The target was an integron gene cassette protein from Kitasatospora.

Target sequence: MKLFIRALIIGDIDGEQVPEIAATSLDSFSHNPFVVFADGWEIEVGTTSDLRGDATWQPGIERSTYYLDCWPESELSWQEIYAALDKLRHGFEAAGTRLAWQLIDQLAE

Starting minibinder: SAERPRALRRLKMFIRYLLRTGSLVSLEEEVAWAFENGASFEDIIEALRFVAEDEGYSPEEAEEKVREIGPLLREYVERAARRQ

Folding the sequences together gives this model.
């Protein structure tokens, strides 16, 4: 069992802004157009159409064009998790969007 | 491995960037990571085809991209295999 958090970005946004907003929200910067490293998190920015047929697909993905997969780099407390998610939520709300959260269990095939 | 699905999802992001911009940034590293985590060359080609069709290419145009880019992806896999 390997858990990560997926944020679906609801609302209109330019894909190029997504990693910048995520990095800024967590007081960090993007290392490339798709991956943000921030204080105990590795955040992958993706296009929801890439999840078609993927084992981690869950209902509701079709509501957004872009998503964040948030992978903790170390064990985090629930307080630390909620604090980071709240920062991301505020950043994307300031950009005119909102986040819908999914907890995903990535199973070995 | 458990990392295979993640590696293939991540590889699709870099393939999309390649198709949109022509940039090879991090592509070799991402192909290697997918291969090291159990993706076959065929899985990597299927990821390319998937993204090409998602970007609006017809099946015929997607196969042209496979012919154009496939040799590079094969070379990346072969380099990764030699390191194993």
């Amino acid at each position: 069992m390997k858990l990560f958090i997926r944020a679906l970005i609801i609302g209109d946004i330019d894909g190029e802004q997504v990693p910048e907003i995520a990095a800024t929200s967590l007081d960090s910067f993007s290392h490339n157009p798709f991956v943000v490293f921030a204080d105990g998190w590795e955040i992958e920015v993706g296009t929801t159409s890439d999840l078609r047929g993927d084992a981690t697909w869950q209902p509701g993905i079709e509501r957004s064009t872009y998503y964040l997969d948030c992978w903790p780099e170390s064990e985090l407390s629930w307080q630390e998790i909620y604090a980071a998610l709240d920062k991301l939520r505020h950043g994307f709300e300031a950009a005119g969007t909102r986040l819908a959260w999914q907890l995903i269990d990535q199973l070995a095939e | 491995s458990a990392e295979r699905p993640r590696a293939l999802r991540r590889l699709k992001m870099f393939i999309r960037y390649l198709l949109r911009t022509g940039s090879l940034v991090s592509l070799e590293e991402e192909v290697a990571w997918a291969f090291e985590n159990g993706a076959s060359f065929e899985d990597i080609i299927e990821a390319l085809r998937f993204v090409a069709e998602d970007e609006g290419y017809s099946p015929e145009e997607a196969e042209e991209k496979v012919r154009e880019i496939g040799p590079l992806l094969r070379e990346y896999v072969e380099r990764a295999a030699r390191r194993q």

Every structure and every change in binding described here was predicted by computation, and none was measured.

The first variant was p.Arg16Asn + p.Phe50Tyr. Binder Arg16, in helix 1, had formed a salt bridge with target Asp50, while binder Phe50, in helix 3, had rested against target Asp50 and Arg52. For this variant, the predicted strength of binding shrank, and the starting sequence remained the working design. No reliable placement on the target emerged. Removing a positive charge beside an aspartate was a plausible cost, but it could not be separated from the added hydroxyl at position 50.

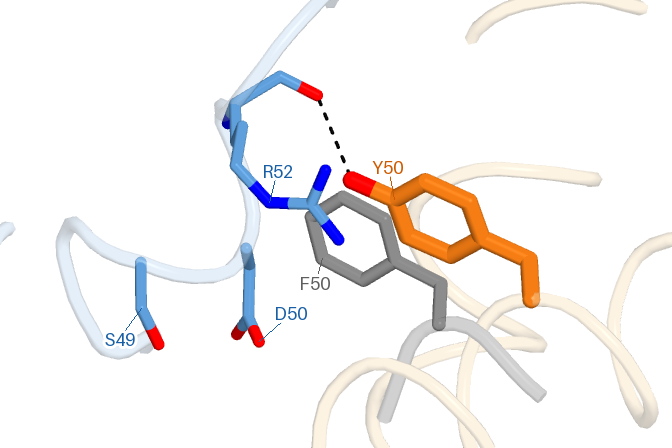
The p.Phe50Tyr edit, with the old side chain in gray, the new one in orange, and target Ser49, Asp50 and Arg52 in blue. These views use one predicted model apiece and draw its polar contacts as dashes; only those that persist from model to model count as bonds in the text.

Next came p.Arg6Glu + p.Lys12Val, both in helix 1. Binder Arg6 had made salt bridges to target Glu42 and Glu44 and leaned on target Trp71; binder Lys12 had touched target Asp50 and hydrogen-bonded to its backbone. In this variant, the modelled bond with the target was weaker than in the working design. The new contacts were uncertain, though a glutamate facing two other glutamates would be expected to repel them.

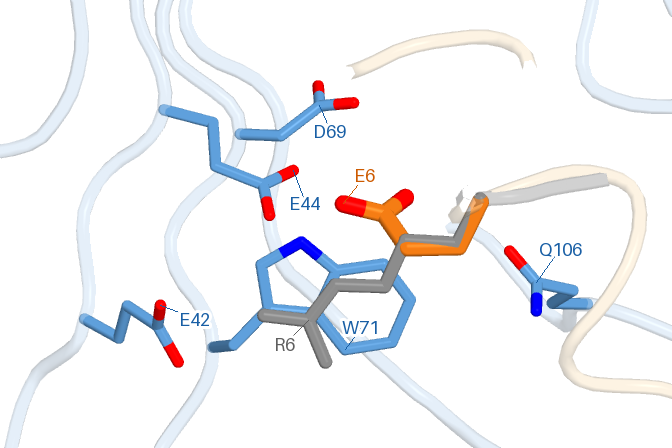
The p.Arg6Glu edit, overlaid on the earlier design's pose, with target Glu42, Glu44 and Trp71.

In p.Met13Arg + p.Tyr17Ile + p.Phe50Tyr, the Phe50 edit joined two in helix 1. Binder Met13 had lain against target Phe34, Val45 and Gly46, and binder Tyr17 against target Pro33 and Phe34. With these edits, the binder was predicted to rank below the working design. Its position was unresolved. A charge on a largely nonpolar patch and the loss of an aromatic ring were both possible causes.

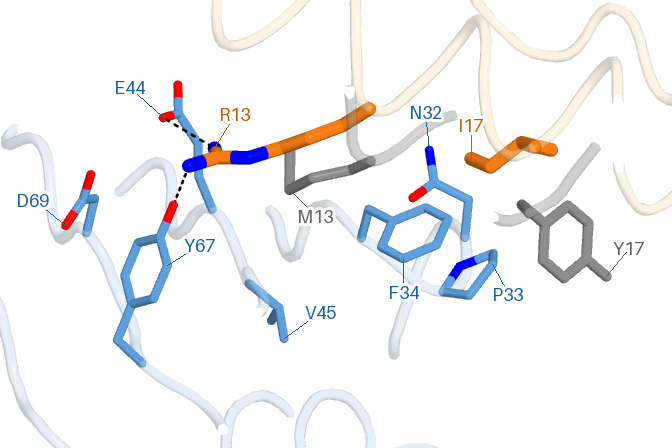
The p.Met13Arg + p.Tyr17Ile edits with target Pro33, Phe34 and Val45.

The variant p.Glu3Trp + p.Arg9His + p.Phe14Tyr altered helix 1 alone. Binder Glu3 had paired with target Lys2, Arg9 had bridged target Asp54 and Asp69, and Phe14 had touched target Asn32 and Phe34. The computed strength of binding shrank. There was no dependable model of the complex, but two of the edits removed charges that had formed salt bridges, which may have mattered.

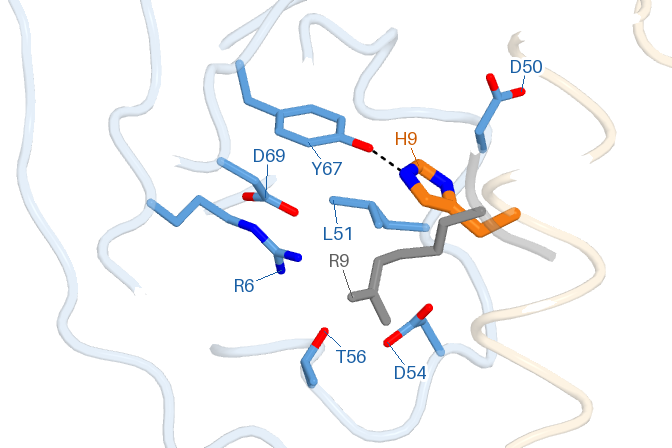
The p.Arg9His edit with target Arg6, Asp54 and Asp69.

The single edit p.Arg9Met replaced the same arginine, which had hydrogen-bonded to target Gln106 as well as pairing with the two aspartates. In this variant, the predicted bond with the target was weaker than in the working design. The binder could not be placed with confidence. Since methionine is long and flexible but uncharged, the result suggested that this site depended on arginine's charged, hydrogen-bonding tip.

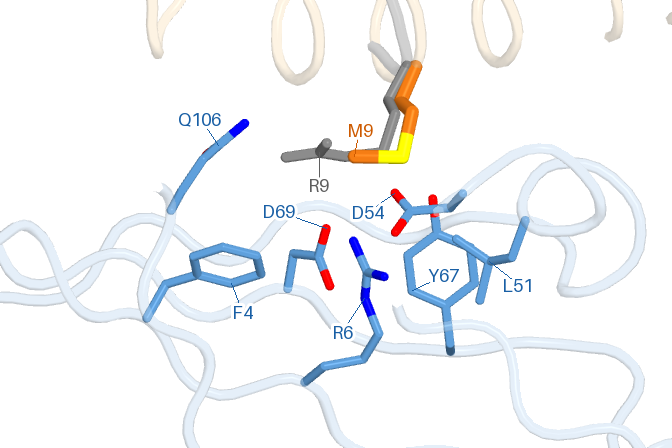
The p.Arg9Met edit with target Asp54, Asp69 and Gln106.

The pair p.Pro5Glu + p.Met13Gln followed, again in helix 1. Binder Pro5 had made no lasting contact, whereas Met13 had covered target Phe34, Val45 and Gly46. With these edits, the binder was predicted to rank above the working design, and both were carried forward.

Binder Gln13 still lay against target Phe34 and Gly46, and added hydrogen bonds to target Thr47, including its backbone, and Asp50. Binder Glu5 sat near the like charges of target Asp54 and Glu109. Elsewhere, binder Ala2 settled against target Gln106, while Glu3 lost its salt bridge and Arg9 its packing against target Asp54. Glutamine's ability to combine packing with hydrogen bonding offered a reasonable explanation, although neither edit was tested alone.

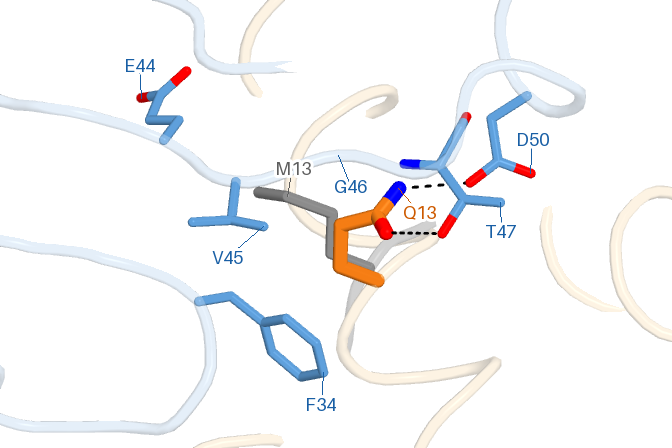
The p.Met13Gln edit with target Phe34, Gly46, Thr47 and Asp50.

In helix 3, p.Asp54Asn changed a binder aspartate that had hydrogen-bonded to target Ser49 and paired with target Arg52, while lying close to target Asp50. For this variant, the predicted strength of binding grew greatly, and it became the working design. Binder Asn54 hydrogen-bonded to the backbone of target Ser49 and to target Asp50 and Arg52, and binder Arg6 regained packing against target Glu44. The neutral amide probably turned repulsion between two carboxylates into a hydrogen bond, a gain that outweighed the lost salt bridge.

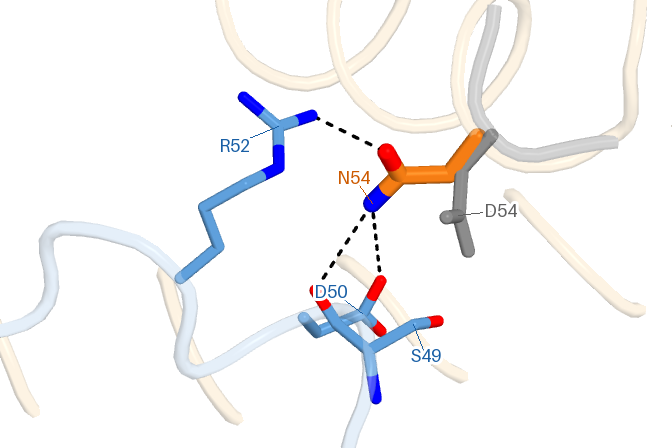
The p.Asp54Asn edit with target Ser49, Asp50 and Arg52.

The edit p.Val25Leu enlarged a binder loop residue that had rested on target Pro33. In this variant, the computed bond with the target was weaker than in the working design. Leucine reached both Pro33 and Phe34 of the target, so the contacts did not explain the decline; touching more of the target was no guarantee of improvement.

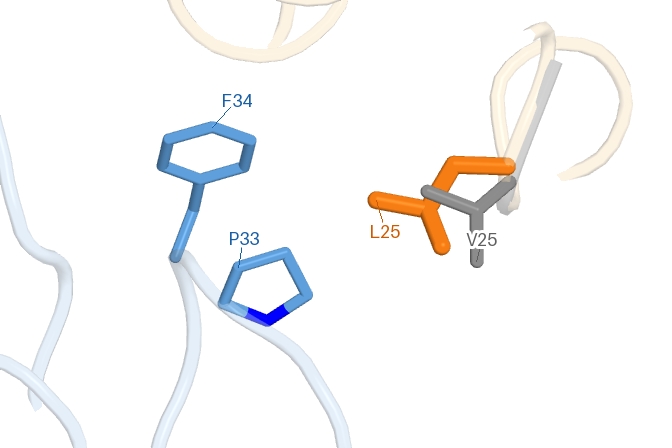
The p.Val25Leu edit with target Pro33 and Phe34.

The edit p.Arg6Tyr removed the binder arginine that had bridged target Glu42 and Glu44 and lain against target Trp71. With tyrosine there, the binder was predicted to rank far below the working design. No trustworthy arrangement was found. An aromatic ring could in principle pack against tryptophan, but it apparently could not replace a positive charge beside the two glutamates.

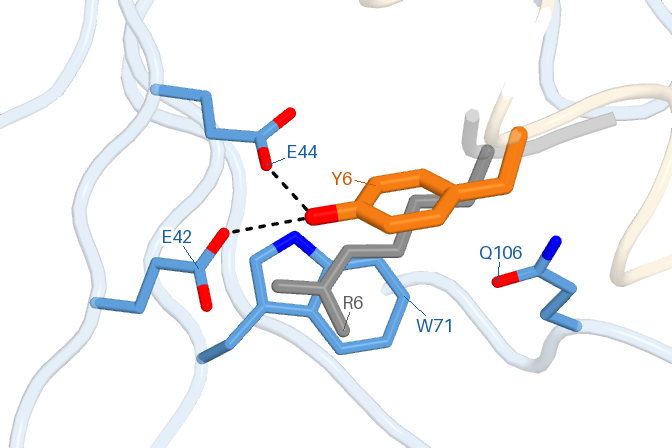
The p.Arg6Tyr edit with target Glu42, Glu44 and Trp71.

The combination p.Glu3Trp + p.Arg6Ile + p.Arg9Ile made three charged binder residues hydrophobic. Glu3 had by then regained its pairing with target Lys2, Arg6 had held the target's glutamate pair, and Arg9 its aspartate pair. The expected strength of binding shrank sharply. The binding geometry was uncertain, but none of the replacements could form a salt bridge, which was the likely reason.

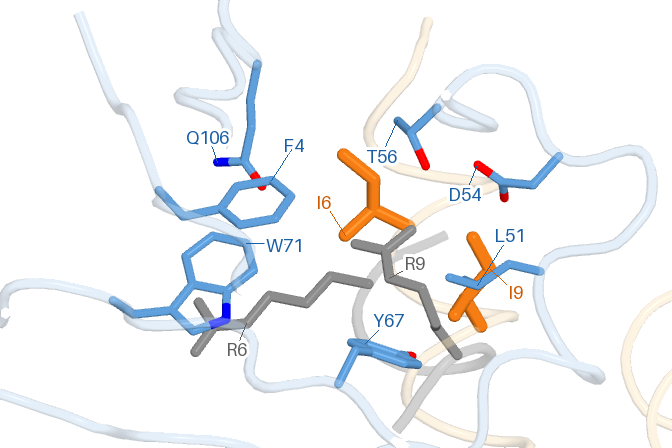
The p.Arg6Ile + p.Arg9Ile edits with target Asp54, Trp71 and Gln106.

With p.Asn54Thr, the edit fell on the binder amide that had hydrogen-bonded to target Ser49, Asp50 and Arg52. In this variant, the predicted bond with the target was much weaker than in the working design. Threonine only grazed those residues. Being neutral and polar was evidently not enough, and its shorter, branched side chain probably lacked the reach and geometry of asparagine.

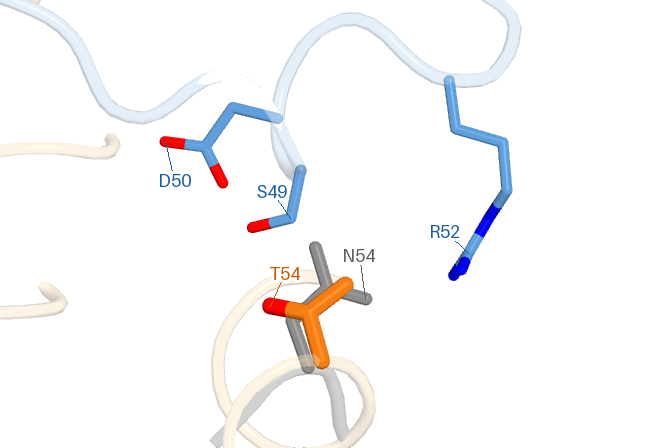
The p.Asn54Thr edit with target Ser49, Asp50 and Arg52.

The next variant was p.Arg6Pro + p.Val25Ser + p.Val51Leu. Binder Arg6 had engaged target Glu42, Glu44 and Trp71, Val25 had touched target Pro33, and Val51, in helix 3, had just brushed target Asp50. With these edits, the binder was expected to rank far below the working design. It had no well-defined position. Proline removed the charge at position 6 and may have disturbed helix 1, although the other edits could have contributed.

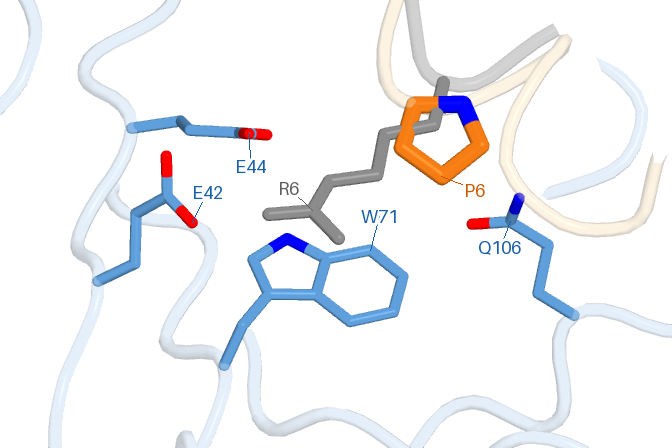
The p.Arg6Pro edit, overlaid on the earlier design's pose, with target Glu42, Glu44 and Trp71.

In p.Ala2Arg + p.Gln13Arg, helix 1 received two arginines. Binder Ala2 had contacted target Gln106 through packing and a backbone hydrogen bond, while Gln13 had touched target Phe34 and Gly46 and hydrogen-bonded to target Thr47. The modelled strength of binding shrank greatly. The contacts could not be assigned reliably. Both variants carrying Arg13 had now fared poorly, hinting that it was too long or too charged for the site, though it never appeared alone.

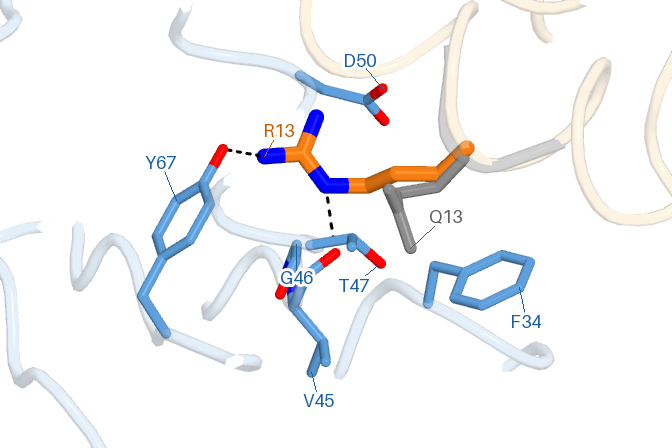
The p.Gln13Arg edit with target Phe34, Gly46 and Thr47.

The edit p.Arg9Thr shortened the binder side chain that had reached target Asp54, Asp69 and Gln106. In this variant, the computed bond with the target was far weaker than in the working design. Threonine made only a glancing contact with target Tyr67. Binder Lys12 and Val25 also lost their packing, and Asn54 its hydrogen bond to the backbone of target Ser49, suggesting that the Arg9 salt bridges helped seat the wider interface.

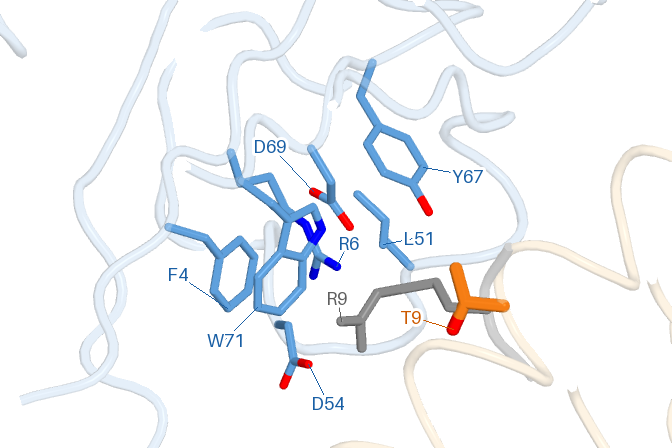
The p.Arg9Thr edit with target Asp54, Tyr67 and Asp69.

Then came p.Trp33Phe + p.Glu53Ile + p.Asn54Asp. Binder Trp33, in helix 2, had skimmed target Glu44, Glu53 had no regular partner, and Asn54 had bonded to target Ser49, Asp50 and Arg52. With these edits, the binder was predicted to rank far below the working design. Neither Phe33 nor Ile53 held a contact, while binder Asp54 recovered its salt bridge to target Arg52 and again lay near target Asp50. Renewed repulsion was the likely main cause, given the large effect of the opposite edit on its own.

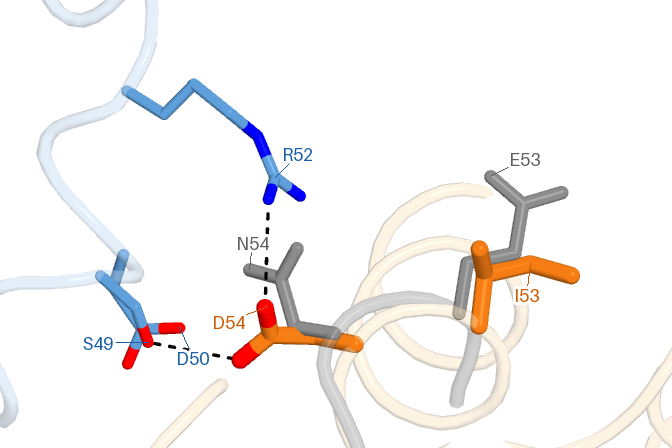
The p.Glu53Ile + p.Asn54Asp edits with target Ser49, Asp50 and Arg52.

The pair p.Glu3Met + p.Phe50Arg replaced the binder's partner for target Lys2 and the ring that had lain against target Asp50 and Arg52. For this variant, the predicted strength of binding shrank. Binder Met3 scarcely reached target Lys2 and Gln106, and Arg50 hydrogen-bonded to the backbone of target Arg52. Packing elsewhere showed both gains and a loss. The new contacts apparently did not repay the missing salt bridge and aromatic packing.

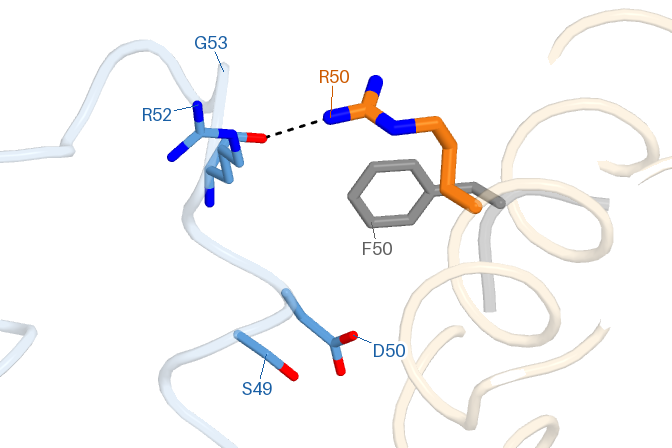
The p.Phe50Arg edit with target Asp50, Arg52 and Gly53.

The variant p.Phe14Tyr + p.Ser26Gly + p.Val66Ala involved helix 1, a loop and helix 4. In the working design, binder Phe14 had packed against target Asn32, Pro33, Phe34 and Val35, Ser26 had lightly touched target Asn32, and Val66 had made no persistent contact. In this variant, the modelled bond with the target was stronger than in the working design, and all three edits were kept.

Binder Tyr14 lay against target Asn32 and Phe34 and hydrogen-bonded to the former, while Gly26 and Ala66 had no steady partners. Binder Ser1 gained a backbone hydrogen bond to target Glu109, and Asn54 gained packing against target Ser49. A ring bearing a hydroxyl plausibly suited this partly aromatic, partly polar target loop. However, Tyr14 was never tested alone, and it had also appeared in an earlier variant that lost ground.

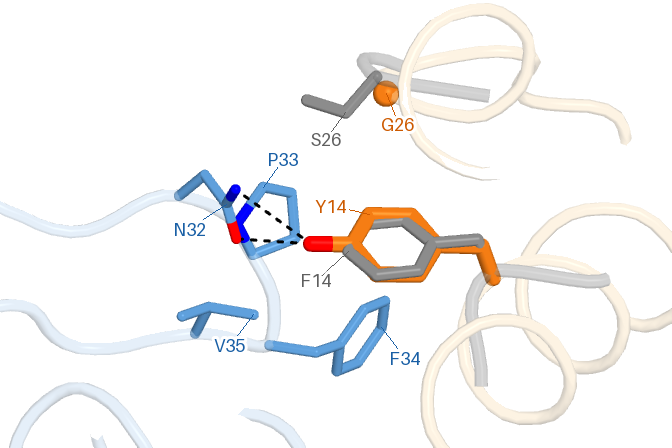
The p.Phe14Tyr + p.Ser26Gly edits with target Asn32, Pro33, Phe34 and Val35.

In p.Lys12Tyr + p.Arg16Tyr, two basic residues of helix 1 became aromatic. Binder Lys12 had rested against target Asp50, and Arg16 had formed a salt bridge with it and a hydrogen bond with target Thr47. With these edits, the binder was predicted to rank far below the working design. No convincing bound arrangement resulted. Target Asp50 probably favored positive neighbours, and two rings may also have crowded the site.

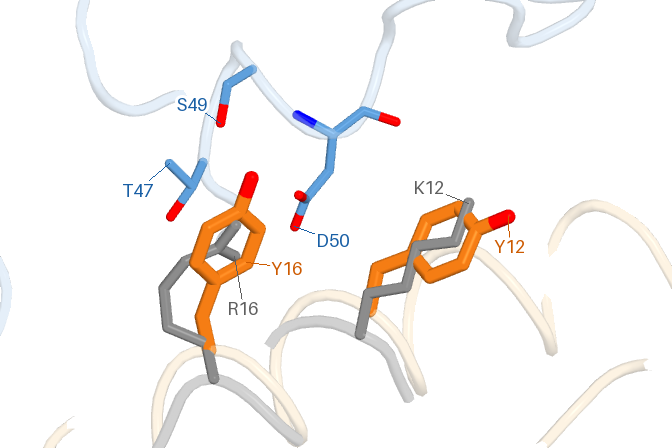
The p.Lys12Tyr + p.Arg16Tyr edits, overlaid on the earlier design's pose, with target Thr47, Ser49 and Asp50.

Another variant combined p.Tyr17Val + p.Asn37Glu + p.Ala66Val. Binder Tyr17 had leaned on target Phe34, whereas Asn37 in helix 2 and Ala66 in helix 4 had no sustained contact with the target. The computed strength of binding shrank greatly. Binder Val17 still touched target Phe34, and the other two positions remained without partners, but Ser1 lost its hydrogen bond to target Glu109 and Val25 its contact with target Pro33. The smaller side chain at position 17 may have changed how the binder sat, though the contacts did not fully explain so large a fall.

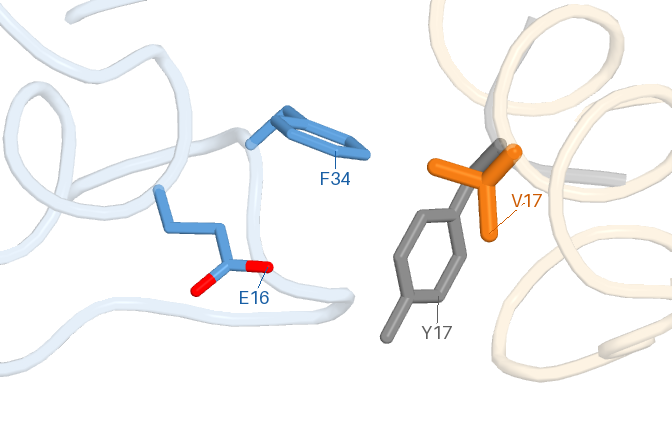
The p.Tyr17Val edit with target Glu16 and Phe34.

The best design overall therefore carried p.Pro5Glu + p.Met13Gln + p.Phe14Tyr + p.Ser26Gly + p.Asp54Asn + p.Val66Ala. It was predicted to bind far better than the starting minibinder, and its interface was modelled with confidence.

Final sequence: SAERERALRRLKQYIRYLLRTGSLVGLEEEVAWAFENGASFEDIIEALRFVAENEGYSPEEAEEKAREIGPLLREYVERAARRQ

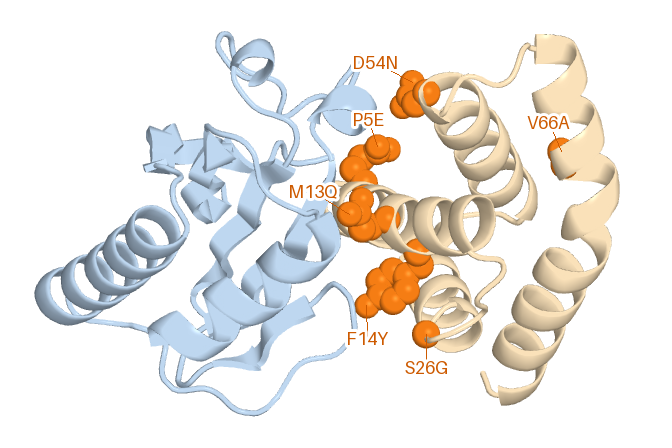
The whole final complex, with the target in pale blue, the binder in pale orange, and side chains that differ from the start as orange spheres.

Taken together, the predictions favored a binder whose first helix presented positive charges to the target's acidic residues. Binder Arg6 and the unedited Arg10 paired with target Glu42 and Glu44, Arg9 with target Asp54 and Asp69, and Arg16 with target Asp50, against which binder Lys12 also rested. The evidence was firmest for Arg6 and Arg9, where single replacements lowered predicted binding. In helix 3, the clearest preference was for asparagine at position 54, whose neutral amide could hydrogen-bond to both Asp50 and Arg52 of the target.

Around these polar contacts, the favored design placed Gln13 by target Phe34, Gly46 and Thr47, Tyr14 and Tyr17 on target Phe34, Val25 on target Pro33, and Phe50 against target Asp50 and Arg52. Apart from valine over leucine at position 25, these preferences came from combined edits and were less certain. The predictions argued against giving up the binder's arginines at positions 6 and 9, and against aspartate or threonine at position 54. More tentatively, they disfavored arginine at position 13, losing the positive charges at 12 and 16, and trading the rings at 17 and 50 for aliphatic or charged side chains, respectively.